Scientist: Our target is a CDI immunity protein domain-containing protein from a marine sediment metagenome. Proteins of this family typically shield bacteria from toxins delivered by neighboring cells. The binder is a nanobody, and residue numbers simply count along each chain as shown.

Target: MGLEKRKFMTVGQIDATGVRGPHEKELDDISKAKYPIFVNLNKEKLNKIVTEELGGKIENIGFNEDWAITMEMFPEVNIHLAYSYFGDEFGDGIEAEFKCYFSGERVWWVPGEDSATYIDIIMDFMERMIKGKDPFEKSYNKLTDLMKKVLIQDDEHY

Starting design: QVQLQESGGGLVQAGGSLRLSCAVSGSISSLLRMGWYRQAPGKQREFVASIYINGDTKYRDSVKGRFTISRDNAKNTVYLQMNSLKPEDTAVYYCNARPPFLDSDRPGEQYWGQGTQVTVSS

Computed backbone of the complex, before any changes:
């Protein structure tokens, strides 16, 4: 019974100081910047992206969220991104939020300083999949061109 | 299909109390969030109070301490107890409900009642 009941922890709860630090603010800032890409996302597309492209699952984790993405970060460490839609409930123009939680037997091994970067990467990936285009294709071509210029310039330098 | 029916509105003097009810046709246990909104003539509709499936509540600052939202799952009903009523509380009050996203057919799906008039005289 205890093995089936998960304990969910925030970055602040994992932090050695136990104080809400800049890492939680970074996650709040990511939430404010990224939530609009999910507001009109339908259930089928969300499930396809998460299960087929990210290797995660969609579930409810018990925080009144509309849905949560669960992904294995490390063996015995899961990351949970909980999405909650409020509409105009708070009157501040912010209609939704993400909250990040961790679970698993090794949850206290999570380096809090890296969690915002990890979430940024996941959110960037989700945005690309939702838009239905691969912006990396354009960026990849530009990067390839820049790499060619760098290699040519380095050769010419010497 | 979920339908919402408000009742309990009426005319009351300032300082008085009213209790609004929202009867739900269908299972209230399938709804993530129930809430109350209000709209005064010539104004935009505004949030008043909400109650979530786990029992958590939220309130507009101007009603906090005066209004209490609650629900009775066995009766499929959400209540708004309004105490210390003021003339500025005069509005049509609407019940609102949202299903869980994973049980919804459409993003942002929500249901509205027809509204009940609350009038607070000075």
């Amino acid at each position: 019974m205890g093995l089936e009941k998960r304990k969910f922890m925030t970055v602040g709860q994992i932090d050695a100081t136990g104080v809400r630090g800049p890492h939680e603010k970074e996650l709040d800032d990511i939430s404010k910047a990224k939530y609009p890409i999910f507001v009109n996302l339908n259930k089928e597309k969300l499930n396809k992206i998460v299960t087929e492209e990210l290797g995660g699952k969609i579930e409810n984790i018990g925080f009144n969220e509309d849905w949560a993405i669960t992904m294995e970060m490390f063996p015995e460490v899961n990351i949970h991104l909980a999405y909650s839609y409020f509409g105009d409930e708070f009157g501040d123009g912010i209609e939704a939020e993400f909250k990040c939680y961790f679970s698993g037997e090794r949850v206290w091994w999570v380096p809090g300083e890296d969690s915002a970067t990890y979430i940024d990467i996941i959110m960037d990936f989700m945005e690309r999949m939702i838009k239905g285009k691969d912006p990396f294709e354009k960026s990849y071509n530009k990067l390839t061109d820049l790499m060619k210029k760098v290699l040519i310039q380095d050769d010419e330098h010497y | 299909q979920v339908q919402l029916q408000e009742s309990g509105g009426g005319l009351v003097q300032a300082g008085g109390s009213l209790r609004l009810s929202c009867a739900v046709s269908g299972s209230i246990s399938s709804l993530l969030r129930m809430g109350w909104y209000r709209q005064a003539p010539g104004k935009q509709r505004e949030f008043v109070a909400s109650i979530y499936i786990n029992g958590d509540t939220k309130y507009r600052d101007s009603v906090k301490g005066r209004f209490t939202i609650s629900r009775d799952n066995a009766k499929n009903t959400v209540y708004l107890q309004m105490n210390s009523l003021k003339p500025e509380d005069t509005a049509v009050y609407y019940c609102n409900a949202r299903p869980p996203f994973l049980d919804s057919d459409r993003p942002g799906e929500q249901y509205w009642g027809q509204g009940t008039q609350v009038t607070v005289s000075s």

How does the starting design sit on the target?

Colleague: That's unclear. The modelling doesn't settle on a trustworthy placement, so I can't say which binder residue meets which target residue. Everything we discuss, structures and binding effects alike, is computed rather than measured. The starting design is our first reference, and a substitution is carried forward only if the predictions rank its design higher.

Scientist: Start with CDR3, the third binding loop. Is there any predicted binding benefit from F101Y?

Colleague: No predicted benefit, and no harm; it ranks about level. Neither F101 nor Y101 has a reliable placement, so there are no contacts to compare. The substitution keeps the aromatic ring and adds a hydroxyl, a modest change that may explain the small effect. The starting design stays the reference.

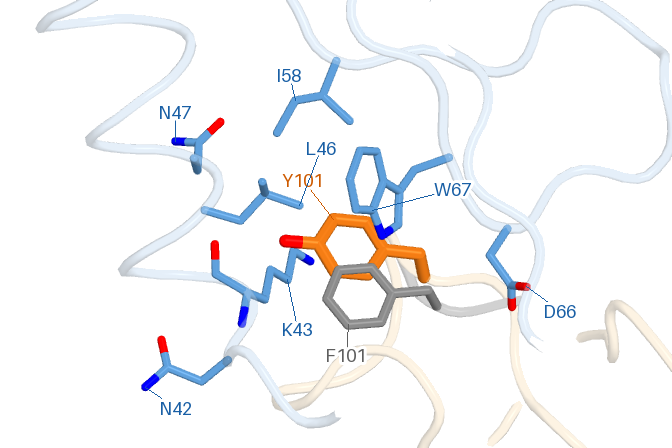
Close-up of F101Y, with the old side chain in gray, the new one in orange and target residues, including K43, L46, D66 and W67, in blue. Dashes in these pictures mark polar contacts in a single prediction; the text follows the consensus of the predictions, so the two can differ.

Scientist: Now two substitutions together, R33Y in CDR1 and P107Y in CDR3. Is that design a predicted improvement over the reference?

Colleague: No, it's a predicted step backward. Neither position can be placed reliably before or after, so the contacts don't explain the drop. R33Y does remove a positive charge, which may matter, but the two changes came together and can't be separated. The reference is unchanged.

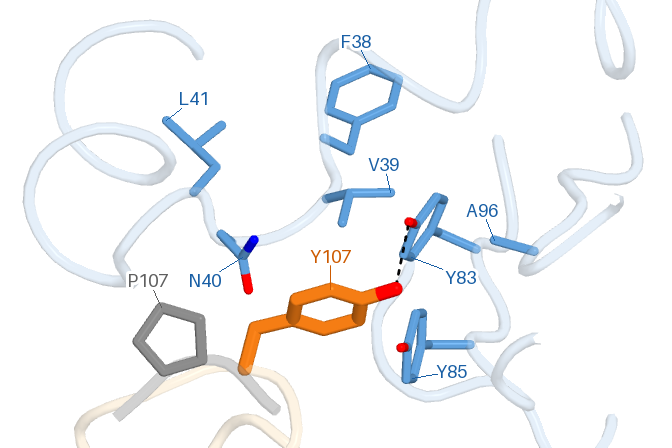
Close-up of P107Y, with target residues including V39, N40, L41 and Y85.

Scientist: Take R33K in CDR1 with K58R in CDR2. Does the pair disrupt the predicted association with the target?

Colleague: No, association is predicted to be promoted, and this design becomes the new reference. The model now shows K33 and R58 each forming a salt bridge with the target's E89, while R58 also packs against F90. Both positions were already positively charged, so charge alone doesn't account for the gain. Arginine's broad, flat end may suit F90 better than lysine's, though the pair doesn't show which substitution helps.

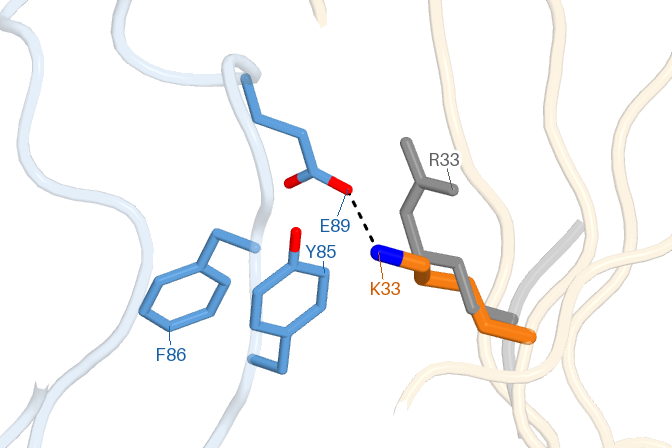
Close-up of R33K, with target residues Y85, F86 and E89.

Scientist: On that new reference, does F101L reduce how well the binder is predicted to hold the target?

Colleague: No, the predicted hold is essentially unaffected. F101 packs against K43, L46, D66 and W67 of the target. L101 instead packs against D66, Y83 and Y85, and its backbone hydrogen-bonds to D66. The binder's neighboring L102 picks up packing on K43, L46 and I58. One greasy side chain replaces another, and the new contacts may roughly offset the lost ones. F101 stays in the reference.

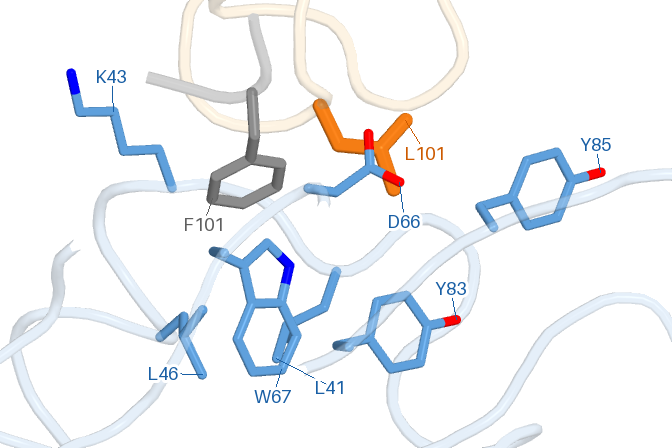
Close-up of F101L, with target residues including K43, L46, D66, W67 and Y85.

Scientist: In CDR2, is there any predicted binding benefit from N54D?

Colleague: None; it's a predicted liability. In the reference, N54 hydrogen-bonds to the target's N64. With D54 the model no longer gives a dependable placement, so that contact can't be counted on. The substitution swaps a neutral amide for a negative charge, which may suit N64's surroundings less well. Because it was made alone, the drop belongs to this substitution. The reference keeps N54.

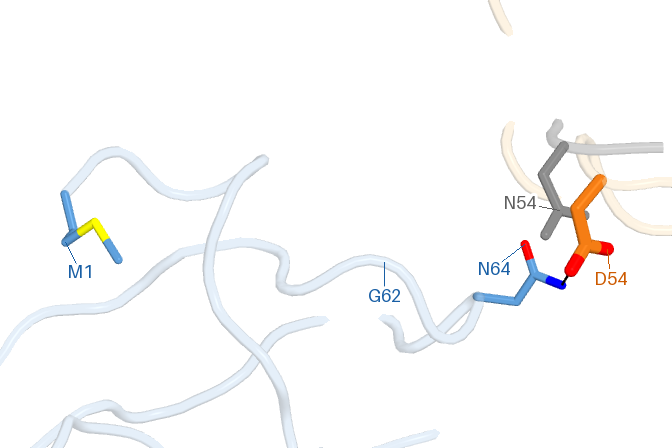
Close-up of N54D, with target residues M1, G62 and N64.

Scientist: What about K33R in CDR1 together with Y52H in CDR2? Is it a predicted improvement over the reference?

Colleague: No, it's predicted to be worse. The reference has K33 in a salt bridge with E89 and Y52 packed against N64, and neither replacement can be placed with confidence. Arginine keeps the positive charge, so losing charge isn't the explanation at 33. Histidine is smaller than tyrosine and may cover N64 less fully, but the pair leaves the blame undivided. Both substitutions are dropped.

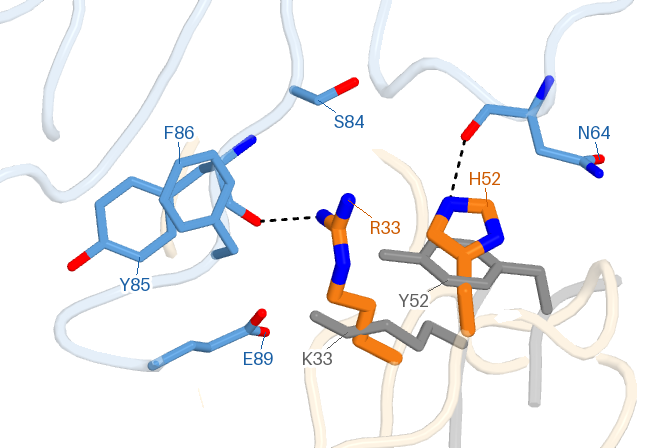
Close-up of K33R and Y52H, with target residues including N64, Y85, F86 and E89.

Scientist: Next come two CDR2 neighbors, Y52K and I53A. Do they disrupt the predicted association?

Colleague: Yes, association is predicted to be strongly disrupted. Y52 packs against N64 in the reference, while I53 only grazes it. Neither K52 nor A53 has a reliable placement. Lysine lacks tyrosine's aromatic surface, which may weaken the contact with N64, though I53A could contribute too. The reference holds.

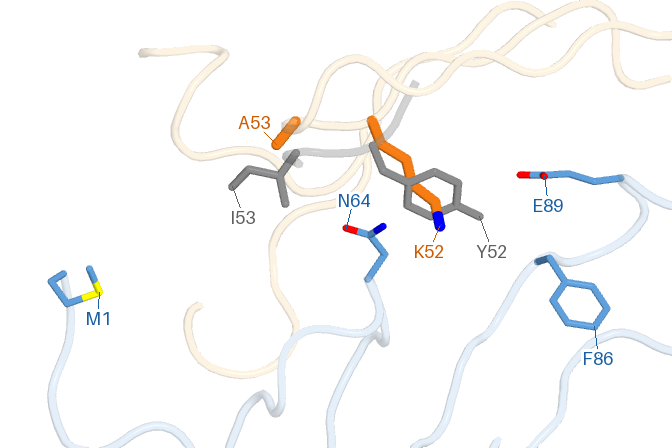
Close-up of Y52K and I53A, with target residues M1, N64, F86 and E89.

Scientist: Does K33L, paired with I53T, reduce the predicted hold on the target?

Colleague: Yes, the predicted hold is reduced by a wide margin. K33's salt bridge with E89 and I53's slight touch on N64 are what the reference has to lose, and the variant's placement is too uncertain to show what replaces them. Leucine has no charge to pair with E89, a likely part of the problem, but the data don't separate it from I53T. The reference keeps K33 and I53.

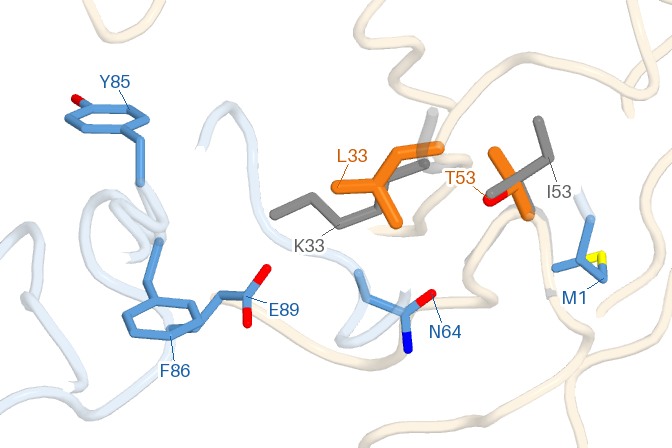
Close-up of K33L and I53T, with the variant laid onto the earlier design's pose and target residues including N64, Y85 and E89.

Scientist: Consider L32N in CDR1 with Q110Y in CDR3. Is there any predicted binding benefit?

Colleague: No predicted benefit, no harm. L32 packs against the target's D66, whereas N32 makes no lasting contact. Q110 has no lasting contact either, but Y110 packs against Y85. A contact lost in one loop and an aromatic one gained in another may roughly cancel. The reference stays as it is.

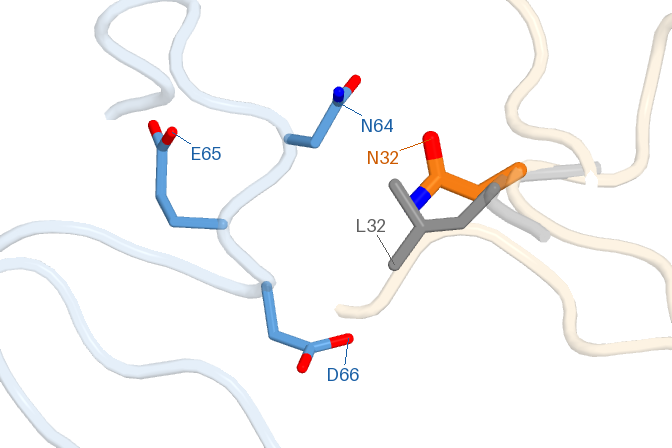
Close-up of L32N, with target residues N64, E65 and D66.

Scientist: Is Y52D in CDR2 with D103S in CDR3 a predicted improvement over the reference?

Colleague: No, it's a large predicted step backward. Y52's packing on N64 and D103's light touch on K43 are no longer supported by a trustworthy placement. Aspartate is small and negatively charged, so it can't replace tyrosine's aromatic surface, which may be part of the cost. D103S came along with it, so its share is unknown. Neither substitution is carried forward.

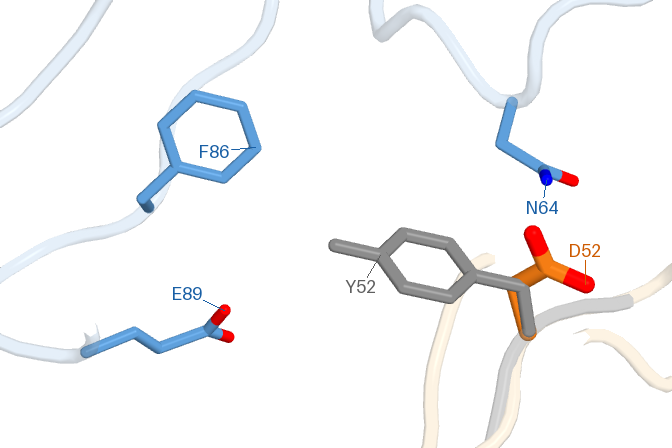
Close-up of Y52D, with the variant laid onto the earlier design's pose and target residues N64, F86 and E89.

Scientist: Back to CDR1, with L32H alone. Does it disrupt the predicted association?

Colleague: No, association is predicted to be strongly promoted, and the design with H32 becomes the reference. L32 packs against D66. H32 instead packs against N64 and hydrogen-bonds to that residue's backbone. Histidine combines a ring with polar atoms, so it can do both jobs, which probably suits this polar spot better than leucine. Here the gain belongs to one substitution.

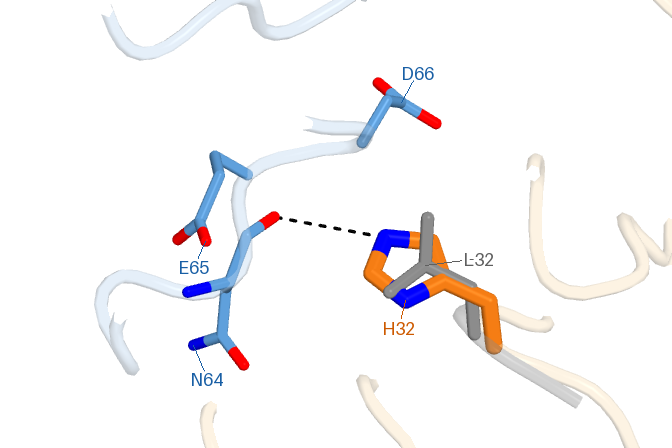
Close-up of L32H, with target residues N64, E65 and D66.

Scientist: With H32 in place, do Y52M and N54G, both in CDR2, reduce the predicted hold?

Colleague: Yes, the predicted hold is reduced. M52 still packs against N64, as Y52 does, but G54 merely brushes N64 where N54 hydrogen-bonds to it. Glycine has no side chain to make that bond, a plausible reason for the loss. Other contacts shift too: H32 leaves N64 for D66, K33 gains a hydrogen bond to the backbone of Y85, and R98 stops packing on Y85. The reference keeps Y52 and N54.

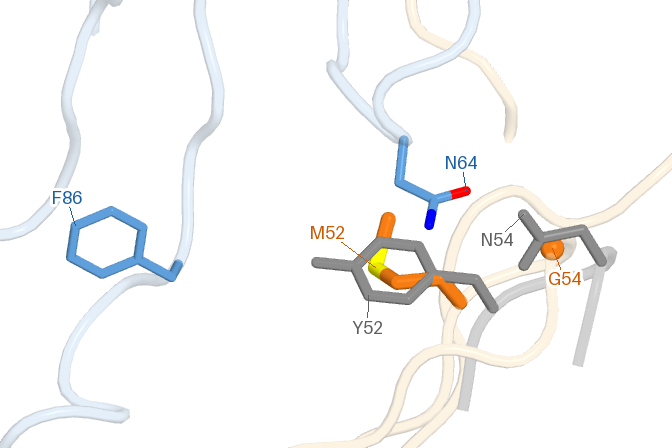
Close-up of Y52M and N54G, with target residues N64 and F86.

Scientist: Is there any predicted binding benefit from S50D in CDR2 with S104T in CDR3?

Colleague: None; it's a severe predicted liability. S50 lies lightly against E89, and S104 uses its backbone to hydrogen-bond to K43. Neither contact can be confirmed in the variant. D50 would bring a negative charge near the negative E89, so repulsion is a reasonable suspicion, though S104T may also contribute. The reference is unchanged.

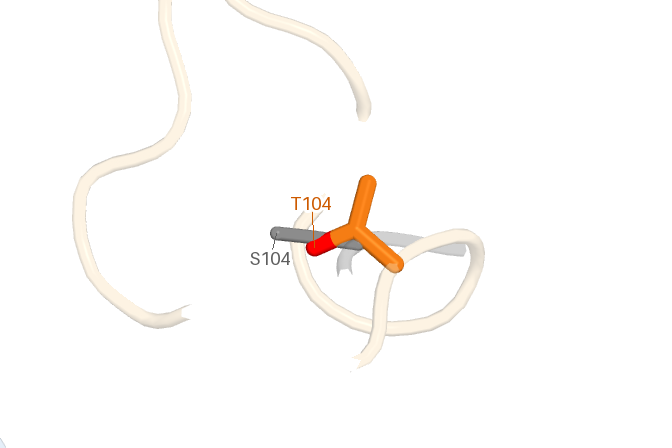
Close-up of S104T, with no target residue close enough to be drawn.

Scientist: Is R58S in CDR2 with L102S in CDR3 a predicted improvement over the reference?

Colleague: No, it's predicted to be far worse. The reference has R58 in a salt bridge with E89 and packed on F90, plus a hydrogen bond from L102's backbone to K43. The variant has no dependable placement. Serine is short and uncharged, so it can't replace arginine's salt bridge, which likely hurts. How much L102S adds is unknown, and both serines are dropped.

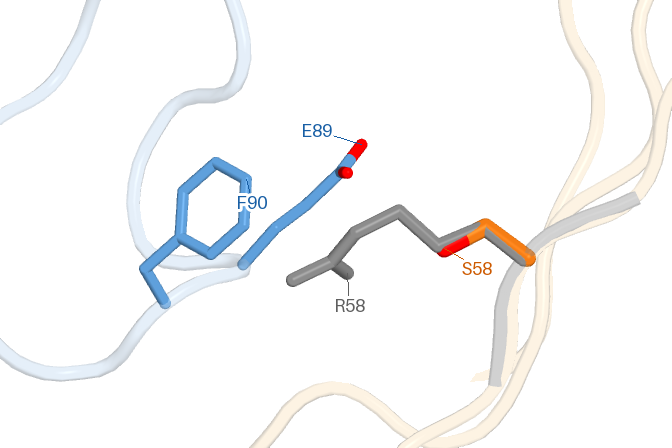
Close-up of R58S, with the variant laid onto the earlier design's pose and target residues E89 and F90.

Scientist: Do H32S in CDR1 and F101I in CDR3 disrupt the predicted association?

Colleague: Yes, association is predicted to be heavily disrupted. H32 packs on N64 and hydrogen-bonds to its backbone, while F101 covers K43, L46, D66 and W67. Neither new side chain is placed reliably. Serine is polar but has no ring to pack with, which may explain part of the loss; F101I may explain some as well. The reference retains H32 and F101.

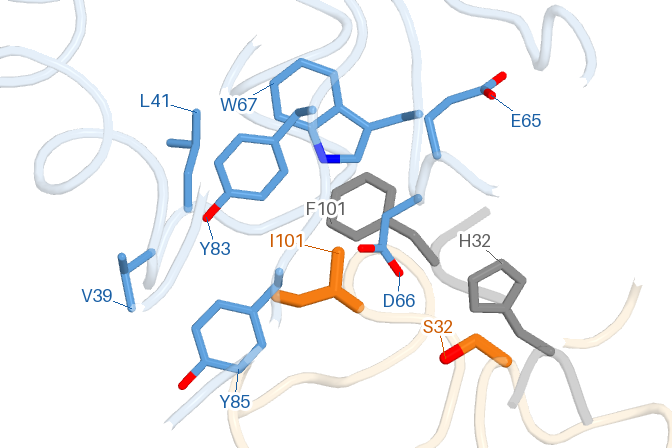
Close-up of F101I and H32S, with target residues including L41, E65, D66, W67 and Y85.

Scientist: F101L returns, now with R98T, both in CDR3. Does the pair reduce the predicted hold?

Colleague: Yes, the predicted hold drops sharply. R98 forms a salt bridge with D66, hydrogen-bonds to the backbone of Y85 and packs against Y85; F101 makes the packing contacts we've just covered. The variant's placement is unreliable. F101L alone was about neutral in an earlier reference, so losing R98's positive charge may matter more, but that background lacked H32 and the comparison isn't clean. Neither substitution is kept.

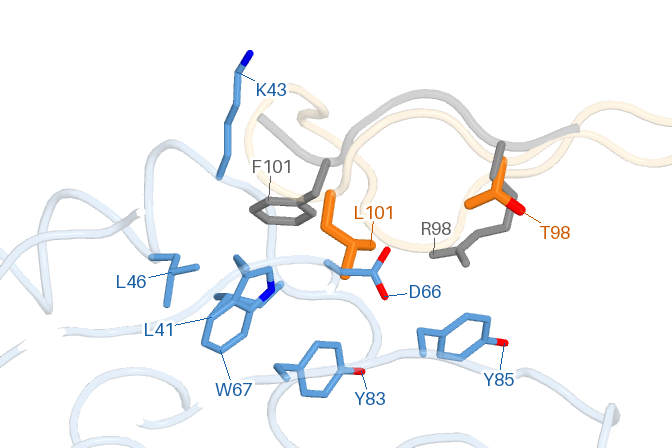
Close-up of F101L and R98T, with the variant laid onto the earlier design's pose and target residues including K43, L46, D66, W67 and Y85.

Scientist: Still in CDR3, is there any predicted binding benefit from L102F with G108T?

Colleague: Yes, a predicted benefit, and this design becomes the reference. F102 keeps the backbone hydrogen bond to K43 that L102 makes, and adds packing on I58 and W67. T108 packs against Y85, where G108 has no lasting contact. Phenylalanine's larger aromatic surface plausibly suits I58 and W67, but the two substitutions share the credit.

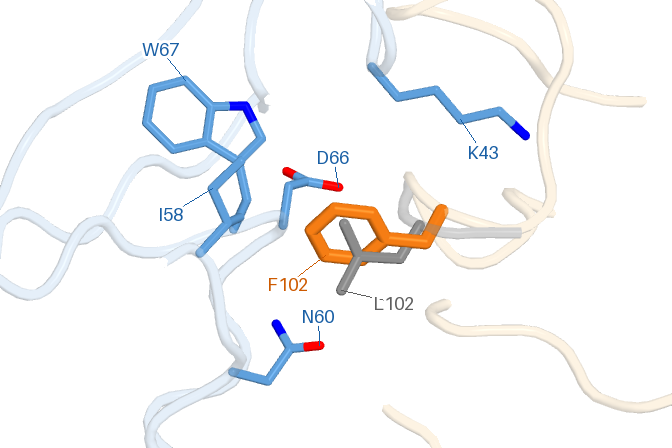
Close-up of L102F, with target residues K43, I58, N60, D66 and W67.

Scientist: On this reference, is K33R in CDR1 with T108G in CDR3 a predicted improvement?

Colleague: No, it's a large predicted step backward. R33 keeps the salt bridge with E89, so that contact doesn't explain the result. G108 only skims Y85, where T108 packs against it; glycine has no side chain to offer, which may account for some of the loss. The contacts don't explain why the drop is so large. The reference keeps K33 and T108.

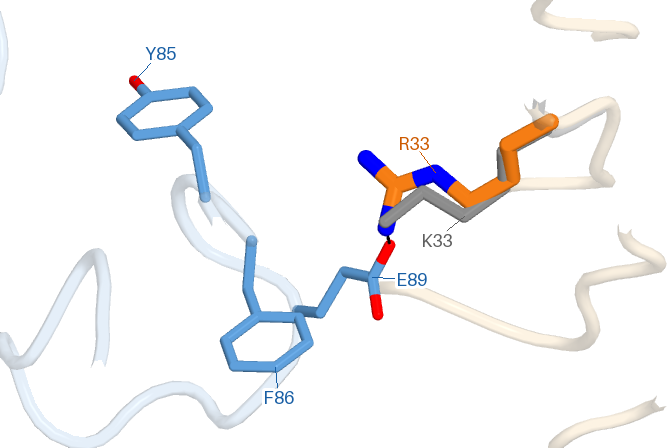
Close-up of K33R, with target residues Y85, F86 and E89.

Scientist: So which design is the overall best, and how does it compare with the start?

Colleague: It's the reference we've just kept, with L32H, R33K, K58R, L102F and G108T. It is predicted to be far better than the starting design, and its modelled interface is now confident.

Final design: QVQLQESGGGLVQAGGSLRLSCAVSGSISSLHKMGWYRQAPGKQREFVASIYINGDTRYRDSVKGRFTISRDNAKNTVYLQMNSLKPEDTAVYYCNARPPFFDSDRPTEQYWGQGTQVTVSS

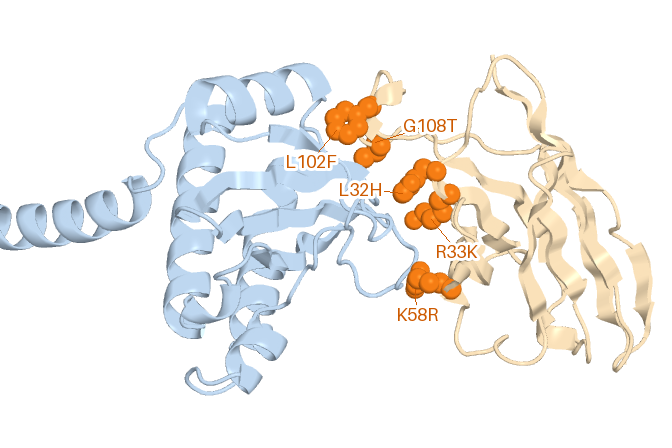
The whole final complex, with the target in pale blue, the binder in pale orange and the side chains that differ from the start as orange spheres.

Scientist: What does this target want from a binder?

Colleague: The predictions favor positive charge facing its acidic residues: K33 and R58 toward E89, and R98 toward D66. At 33, lysine ranks above arginine in every pair tried, but never in isolation. Around N64 they favor H32, the clearest single gain, along with N54 and a tyrosine at 52. N54D is unfavorable on its own; the case for Y52 rests on paired changes.

In CDR3, they favor greasy side chains at 101 and 102 against K43, L46, I58 and W67. Position 101 tolerates tyrosine or leucine when changed alone, at least in the earlier references. F102 and T108 arrived together, so their separate value is open. P107 also packs on N40, L41 and N42.

As for what to avoid, the predictions disfavor acidic residues at 54 and, in paired changes, at 50 and 52. They also disfavor pairs that lose the charge at 33, 58 or 98, or put serine at 32. R45, which pairs with D88, and D56, which hydrogen-bonds to N64, were never varied, so keeping them is a cautious choice rather than a tested lesson.